# Mutating a minibinder against a BLUF domain protein

The target was a BLUF domain protein from Nitrospinota. Its binding site spanned a set of strands, a helix near the end of the chain and neighbouring loops, mixing hydrophobic and polar side chains.

Target sequence: MHELFYCSYAKKDISDQDILDILEVSRKNNSELDITGLLLYWDKTHQFLQILEGDKKSIFELYSKICDDPRHSSLKLIYDGEISERGFKGWSMAFKDLKEVDTSKICGFSDFAISGFTNERTEAEASRAVNLIKSFRNLLPS

Starting binder, a helical protein of 80 residues: DFEEKIEEVEKEINELKKDLASFSIEERMIKVAKKKKENYIEYKKNEDDDDKQILLAMKIFDLMARLLVLYIEAEKERSQ

All structures and binding outcomes described here were computed, and none was measured in an assay.

The binder's third helix supplied most of the starting interface. Each design mutated the parent sequence, meaning the best binder so far, and was discarded unless stated otherwise. Residues belong to the binder unless assigned to the target.

## Tyr40His, Asp62Thr, Ile72Val

Mutating tyrosine 40 to histidine, aspartate 62 to threonine and isoleucine 72 to valine gave far looser predicted binding than the parent sequence. Asp62 had hydrogen-bonded to target Gln47, and Ile72 had packed against target Phe5, Tyr79 and Arg128. Threonine may have lost the hydrogen bond, but no reliable complex emerged to show this.

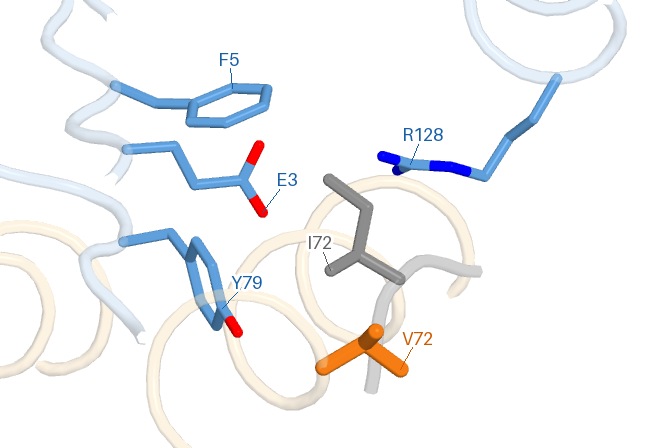
Isoleucine 72 (gray) to valine (orange), overlaid on the parent pose beside target Phe5, Tyr79 and Arg128 (blue). These views use one predicted model apiece and draw its polar contacts as dashes; the text goes by what most predictions agree on, which may be fewer bonds.

## Ile54Leu, Phe61Gly, Met64Ile

With isoleucine 54 to leucine, phenylalanine 61 to glycine and methionine 64 to isoleucine, engagement was expected to be severely impaired. Phe61 had nestled among target Trp42, Gln47, Phe48, Leu49, Leu98 and Phe136. The variant's placement was uncertain, but glycine would empty this largely hydrophobic pocket and could weaken the helix.

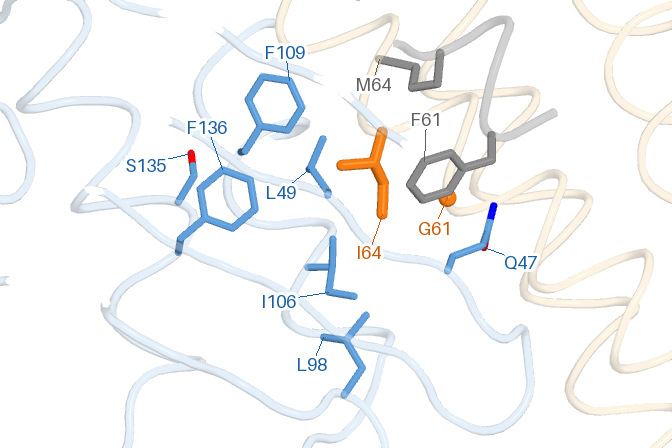
Phenylalanine 61 to glycine and methionine 64 to isoleucine, with target Leu49, Leu98 and Phe136.

## Phe2Gln, Tyr43Trp, Met64Gln

Affinity after phenylalanine 2 to glutamine, tyrosine 43 to tryptophan and methionine 64 to glutamine was estimated to be far lower. The binder shifted: position 43 left target Lys44, position 64 left target Ser135, Phe136 and Leu139, and Glu75 lost its salt bridge to target Arg128. No single mutation could be blamed.

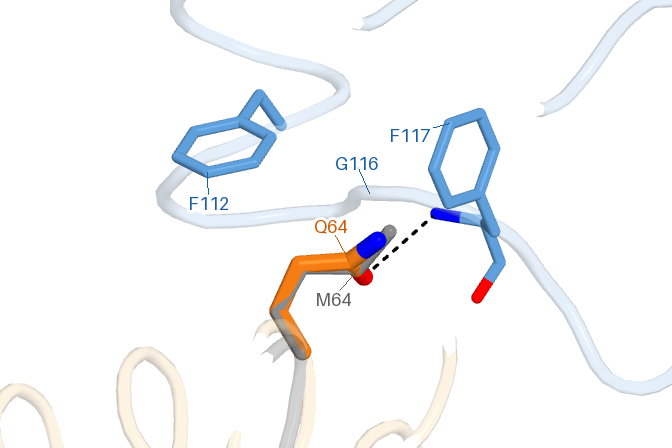
Methionine 64 to glutamine, with the parent overlaid on the new pose beside target Phe112 and Phe117.

## Glu10Ile, Met64Pro, Glu75Asp

Once it carried glutamate 10 to isoleucine, methionine 64 to proline and glutamate 75 to aspartate, the binder was predicted to bind much more loosely. No dependable arrangement was found. Proline probably disrupted the main binding helix, while the shorter aspartate may have fallen short of target Arg128.

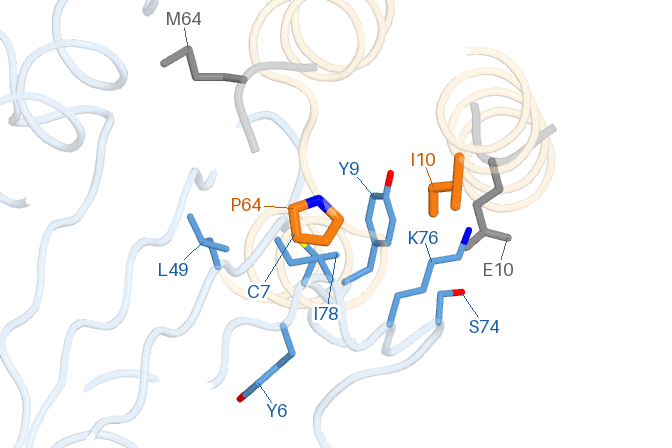
Methionine 64 to proline and glutamate 10 to isoleucine, overlaid on the parent pose with target Leu49 and Lys76.

## Ala57Leu, Phe61Leu

The computed affinity conferred by alanine 57 to leucine and phenylalanine 61 to leucine trailed far behind that of the parent sequence. Ala57 had sat against target Trp42 and Lys44. Although the new contacts were unresolved, leucine may have crowded that spot while underfilling the Phe61 pocket.

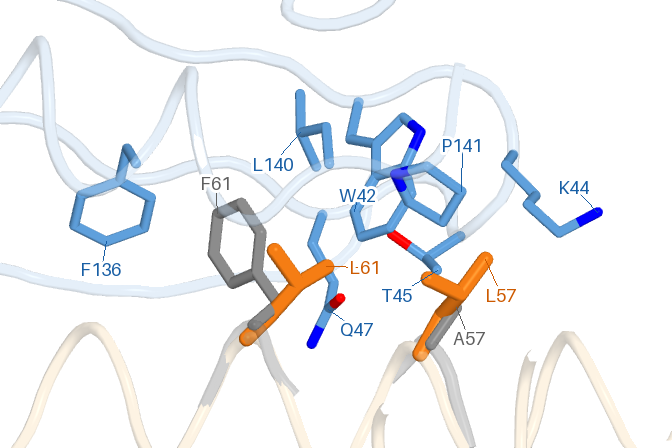
Alanine 57 and phenylalanine 61 to leucine, overlaid on the parent pose with target Trp42, Lys44 and Phe136.

## Met58Thr, Leu68Lys

In the mutant with methionine 58 to threonine and leucine 68 to lysine, modelled binding was greatly diminished. Met58 had rested on target Tyr9, Thr45 and Gln47, and Leu68 on target Phe5 and Leu132. No clear binding mode remained, perhaps because threonine lacked reach and lysine brought charge into a nonpolar patch.

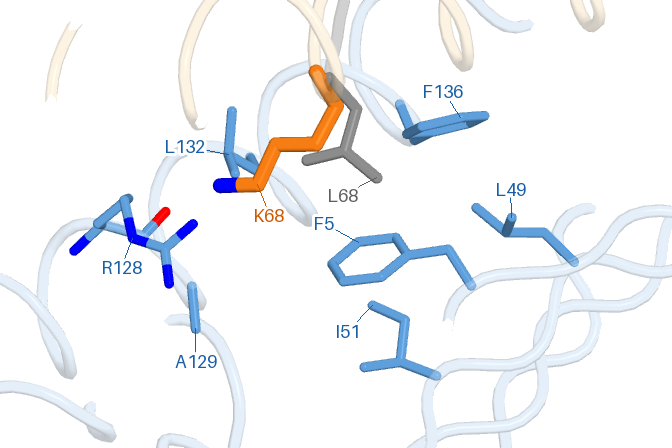
Leucine 68 to lysine, overlaid on the parent pose with target Phe5 and Leu132.

## Ile54Ala, Leu68Phe

Mutating isoleucine 54 to alanine and leucine 68 to phenylalanine gave looser predicted binding. Phe68 kept leucine's partners and added target Ile51, while position 54 lost only glancing contact with target Lys44 and Thr45. These contacts did not explain the decline.

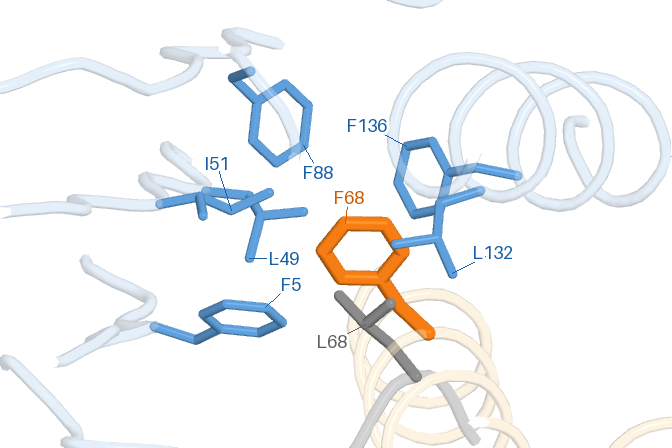
Leucine 68 to phenylalanine, with target Phe5, Ile51 and Leu132.

## Ala65Val, Leu68Ile

With alanine 65 to valine and leucine 68 to isoleucine, engagement was expected to be impaired. Val65 pressed against target Ile78, and Ile68 exchanged target Phe5 for Phe109. Met58 and Val69 lost packing against target Gln47 and Tyr79, respectively, suggesting that the β-branched replacements disturbed the helix's fit.

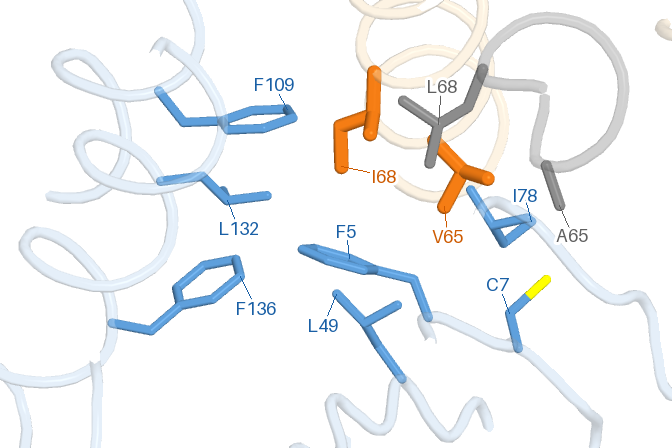
Leucine 68 to isoleucine and alanine 65 to valine, with target Phe5, Ile78 and Phe109.

## Phe2Leu, Leu68Glu, Glu75Gly

Affinity after phenylalanine 2 to leucine, leucine 68 to glutamate and glutamate 75 to glycine was estimated to be much lower. The complex was poorly defined. Burying a carboxylate against target Phe5 and Leu132 was probably costly, and glycine could form no salt bridge with target Arg128.

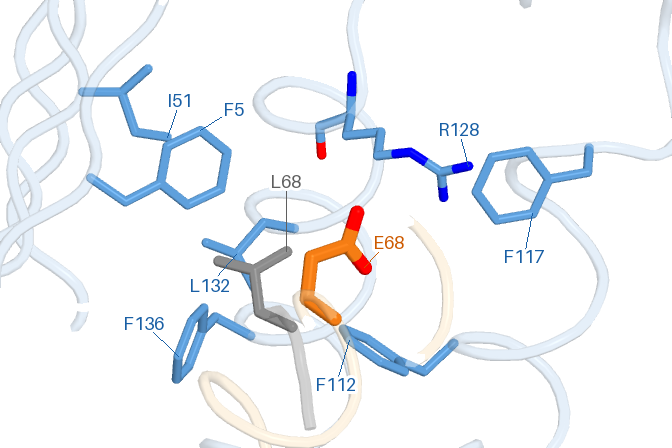
Leucine 68 to glutamate, with target Phe5, Arg128 and Leu132.

## Glu10Asp, Ala57Val, Met64Phe

Once it carried glutamate 10 to aspartate, alanine 57 to valine and methionine 64 to phenylalanine, the binder was predicted to bind far more loosely. It could not be placed reliably. A rigid ring may have fitted the target helix less readily than flexible methionine, or valine may have crowded target Trp42.

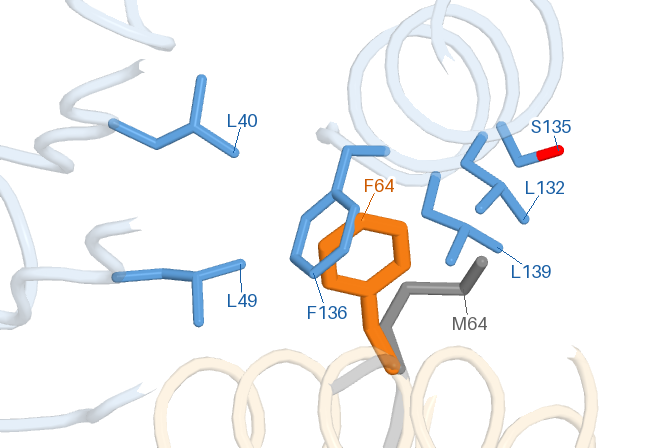
Methionine 64 to phenylalanine, overlaid on the parent pose with target Ser135, Phe136 and Leu139.

## Met64Ile, Ala65Tyr

The computed affinity conferred by methionine 64 to isoleucine and alanine 65 to tyrosine fell far short of the parent sequence's. Ala65 had only grazed target Cys7, Ile78 and Phe136. That gap was plausibly too small for tyrosine, although no trustworthy structure confirmed it.

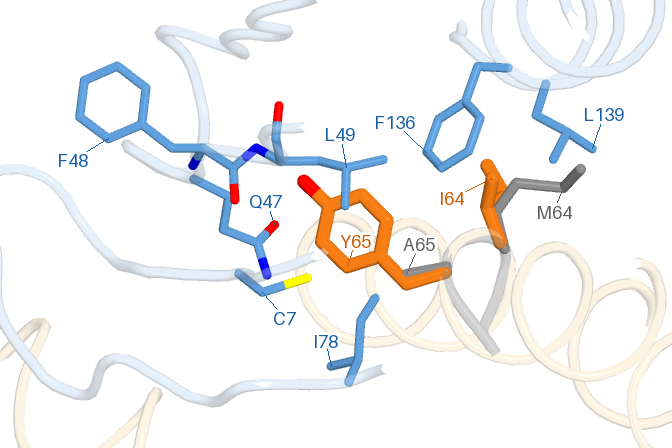
Alanine 65 to tyrosine and methionine 64 to isoleucine, overlaid on the parent pose with target Cys7, Ile78 and Phe136.

## Arg66Leu, Glu73Leu

In the mutant with arginine 66 to leucine and glutamate 73 to leucine, modelled binding was enhanced. Neither original residue had touched the target consistently, nor did Leu66, but Leu73 lay against target Tyr79. Covering that ring with a nonpolar side chain may have helped, though the mutations were not tested separately. Both entered the parent sequence.

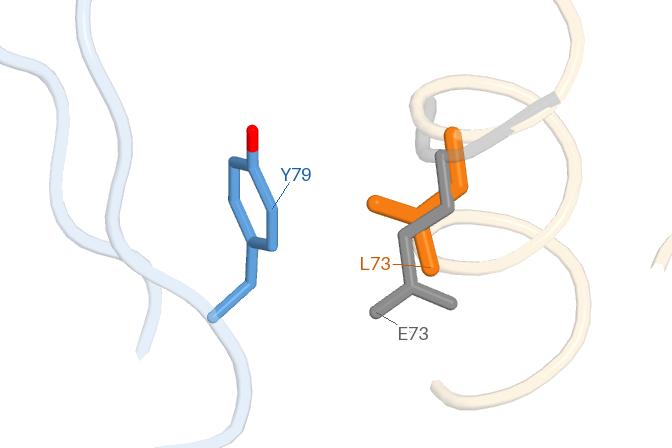
Glutamate 73 to leucine, with target Tyr79.

## Ile6Gln, Tyr43Gly, Leu68Val

Mutating isoleucine 6 to glutamine, tyrosine 43 to glycine and leucine 68 to valine gave much looser predicted binding than the new parent sequence. Ile6 had contacted target Tyr9, and Tyr43 target Lys44 and Pro141. The smaller or more polar replacements probably weakened packing, but their positions were uncertain.

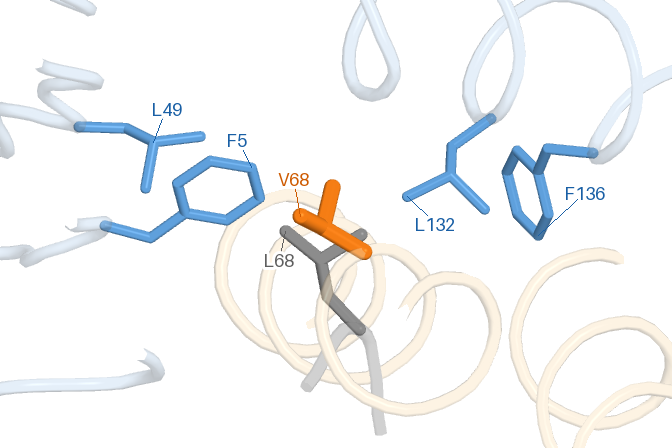
Leucine 68 to valine, with target Phe5 and Leu132.

## Asp62Met, Glu75Lys

With aspartate 62 to methionine and glutamate 75 to lysine, engagement was expected to suffer severely. No convincing complex emerged. Methionine presumably forfeited the hydrogen bond to target Gln47, while lysine could have turned attraction to target Arg128 into repulsion.

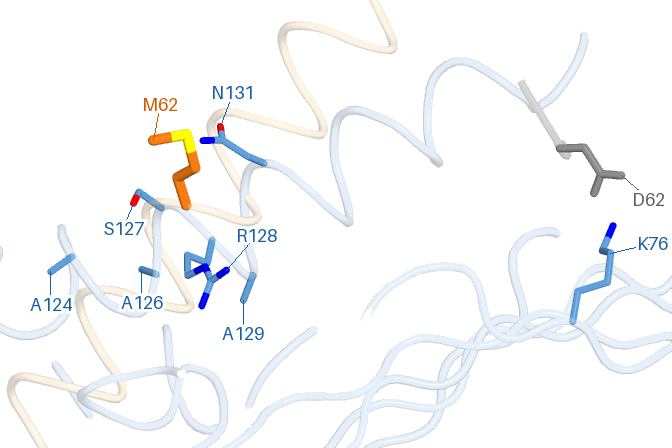
Aspartate 62 to methionine, overlaid on the parent pose with target Lys76, Arg128 and Asn131.

## Met64Gln, Leu68Tyr, Ile72Val

Affinity after methionine 64 to glutamine, leucine 68 to tyrosine and isoleucine 72 to valine was estimated to be higher. Gln64 retained methionine's packing and used its amide to hydrogen-bond to target Ser135. The larger Tyr68 reached target Ile51 as well as Phe5 and Leu132, and Val72 added target Arg128 to its contacts with Phe5 and Tyr79. Elsewhere, Tyr40 gained packing against target Leu140 and Pro141 and a hydrogen bond to the latter's backbone.

All three mutations entered the parent sequence. Gln64 and Val72 had each appeared in a much poorer design, and Phe68 had also reached target Ile51, so the benefit probably depended on the combination.

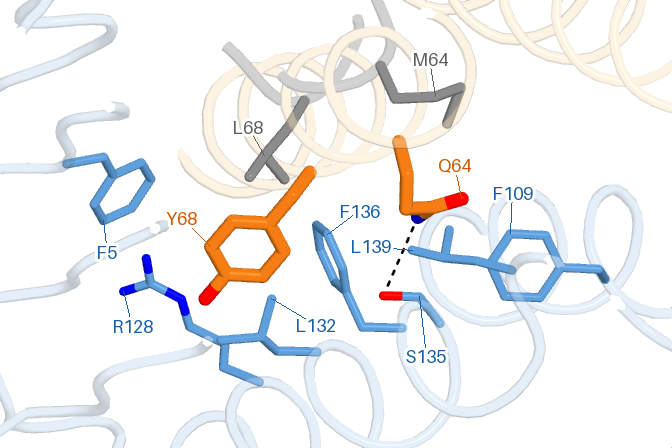
Methionine 64 to glutamine and leucine 68 to tyrosine, with target Phe5, Leu132 and Ser135.

## Phe61Leu, Tyr68Lys

Once it carried phenylalanine 61 to leucine and tyrosine 68 to lysine, the binder was predicted to bind far more weakly. Both rings had covered hydrophobic target surface. The new arrangement was unresolved, but lost bulk and buried charge were plausible causes.

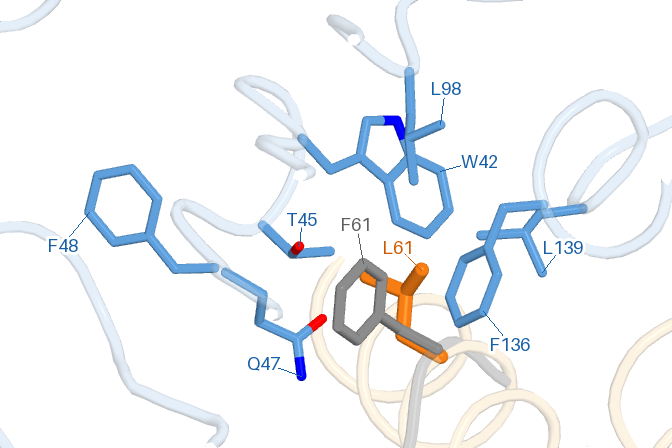
Phenylalanine 61 to leucine, overlaid on the parent pose with target Trp42, Phe48 and Phe136.

## Lys36Ile, Tyr40Ser, Gln64Glu

The computed affinity conferred by lysine 36 to isoleucine, tyrosine 40 to serine and glutamine 64 to glutamate lagged far behind the parent sequence's. The binder moved, Ser40 lacked tyrosine's hold on target Leu140 and Pro141, and Glu64 met target Phe109 instead of Ser135. Either loss could have mattered. Position 36 made no lasting contact before or after.

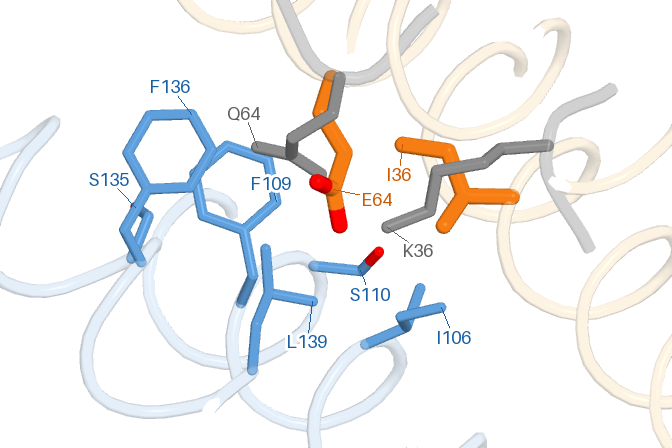
Glutamine 64 to glutamate and lysine 36 to isoleucine, with target Phe109 and Ser135.

## Phe61Ile, Ala65Ser

In the mutant with phenylalanine 61 to isoleucine and alanine 65 to serine, modelled binding was sharply diminished. Its geometry was doubtful. Isoleucine probably filled the pocket less fully than the ring, and serine may have placed a hydroxyl in nonpolar surroundings.

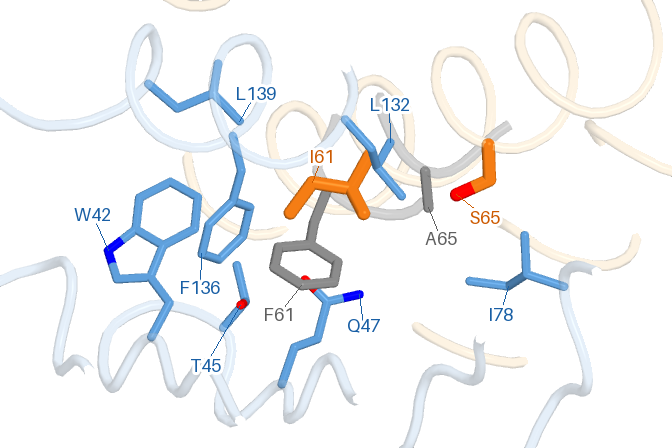
Phenylalanine 61 to isoleucine and alanine 65 to serine, with target Trp42, Ile78 and Phe136.

## Ile60Val, Lys76Phe

Mutating isoleucine 60 to valine and lysine 76 to phenylalanine gave far looser predicted binding. Ile60 had touched target Leu139, while Lys76 had formed a salt bridge with target Glu3 and a hydrogen bond to the backbone of target Glu82. Phenylalanine could supply neither bond, perhaps explaining why no credible complex appeared.

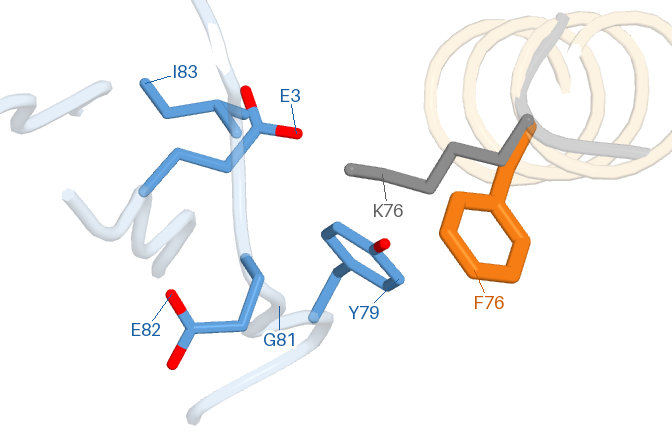
Lysine 76 to phenylalanine, overlaid on the parent pose with target Glu3, Tyr79 and Glu82.

## The resulting binder and the target's preferences

The best design combined Leu66 and Leu73 with Gln64, Tyr68 and Val72. It had a confidently modelled interface and was predicted to bind more tightly than the starting binder.

Final sequence: DFEEKIEEVEKEINELKKDLASFSIEERMIKVAKKKKENYIEYKKNEDDDDKQILLAMKIFDLQALLYVLYVLAEKERSQ

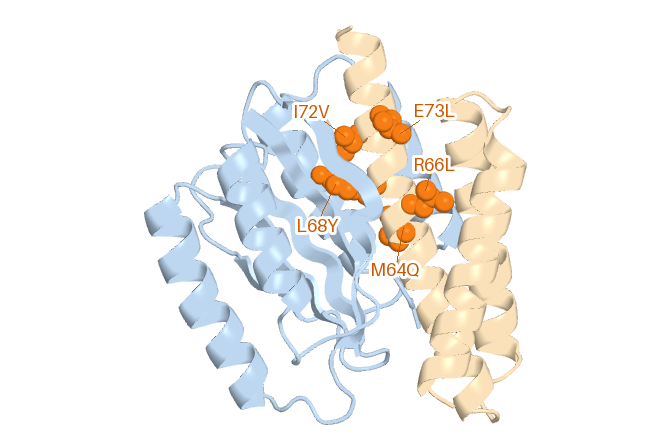
The final complex, with the target pale blue, the binder pale orange and the mutated side chains as orange spheres.

The predictions favored a helix with a largely hydrophobic binding face: Phe61 in the pocket lined by target Trp42, Leu49 and Phe136, Tyr68 against target Phe5, Ile51 and Leu132, and Val69, Val72 and Leu73 around target Tyr79. Met58 supplied reach, while positions 57 and 65 stayed small. Polar partners framed this face, pairing Asp62 with target Gln47, Gln64 with target Ser135, Lys76 with target Glu3, and Tyr40 with the backbone of target Pro141.

Because mutations always came in groups, preferences at single positions remained inferences. The predictions disfavored designs that replaced Phe61, enlarged Ala57 or Ala65, put charge at position 68, introduced proline or glycine into the binding helix, or removed those polar partners.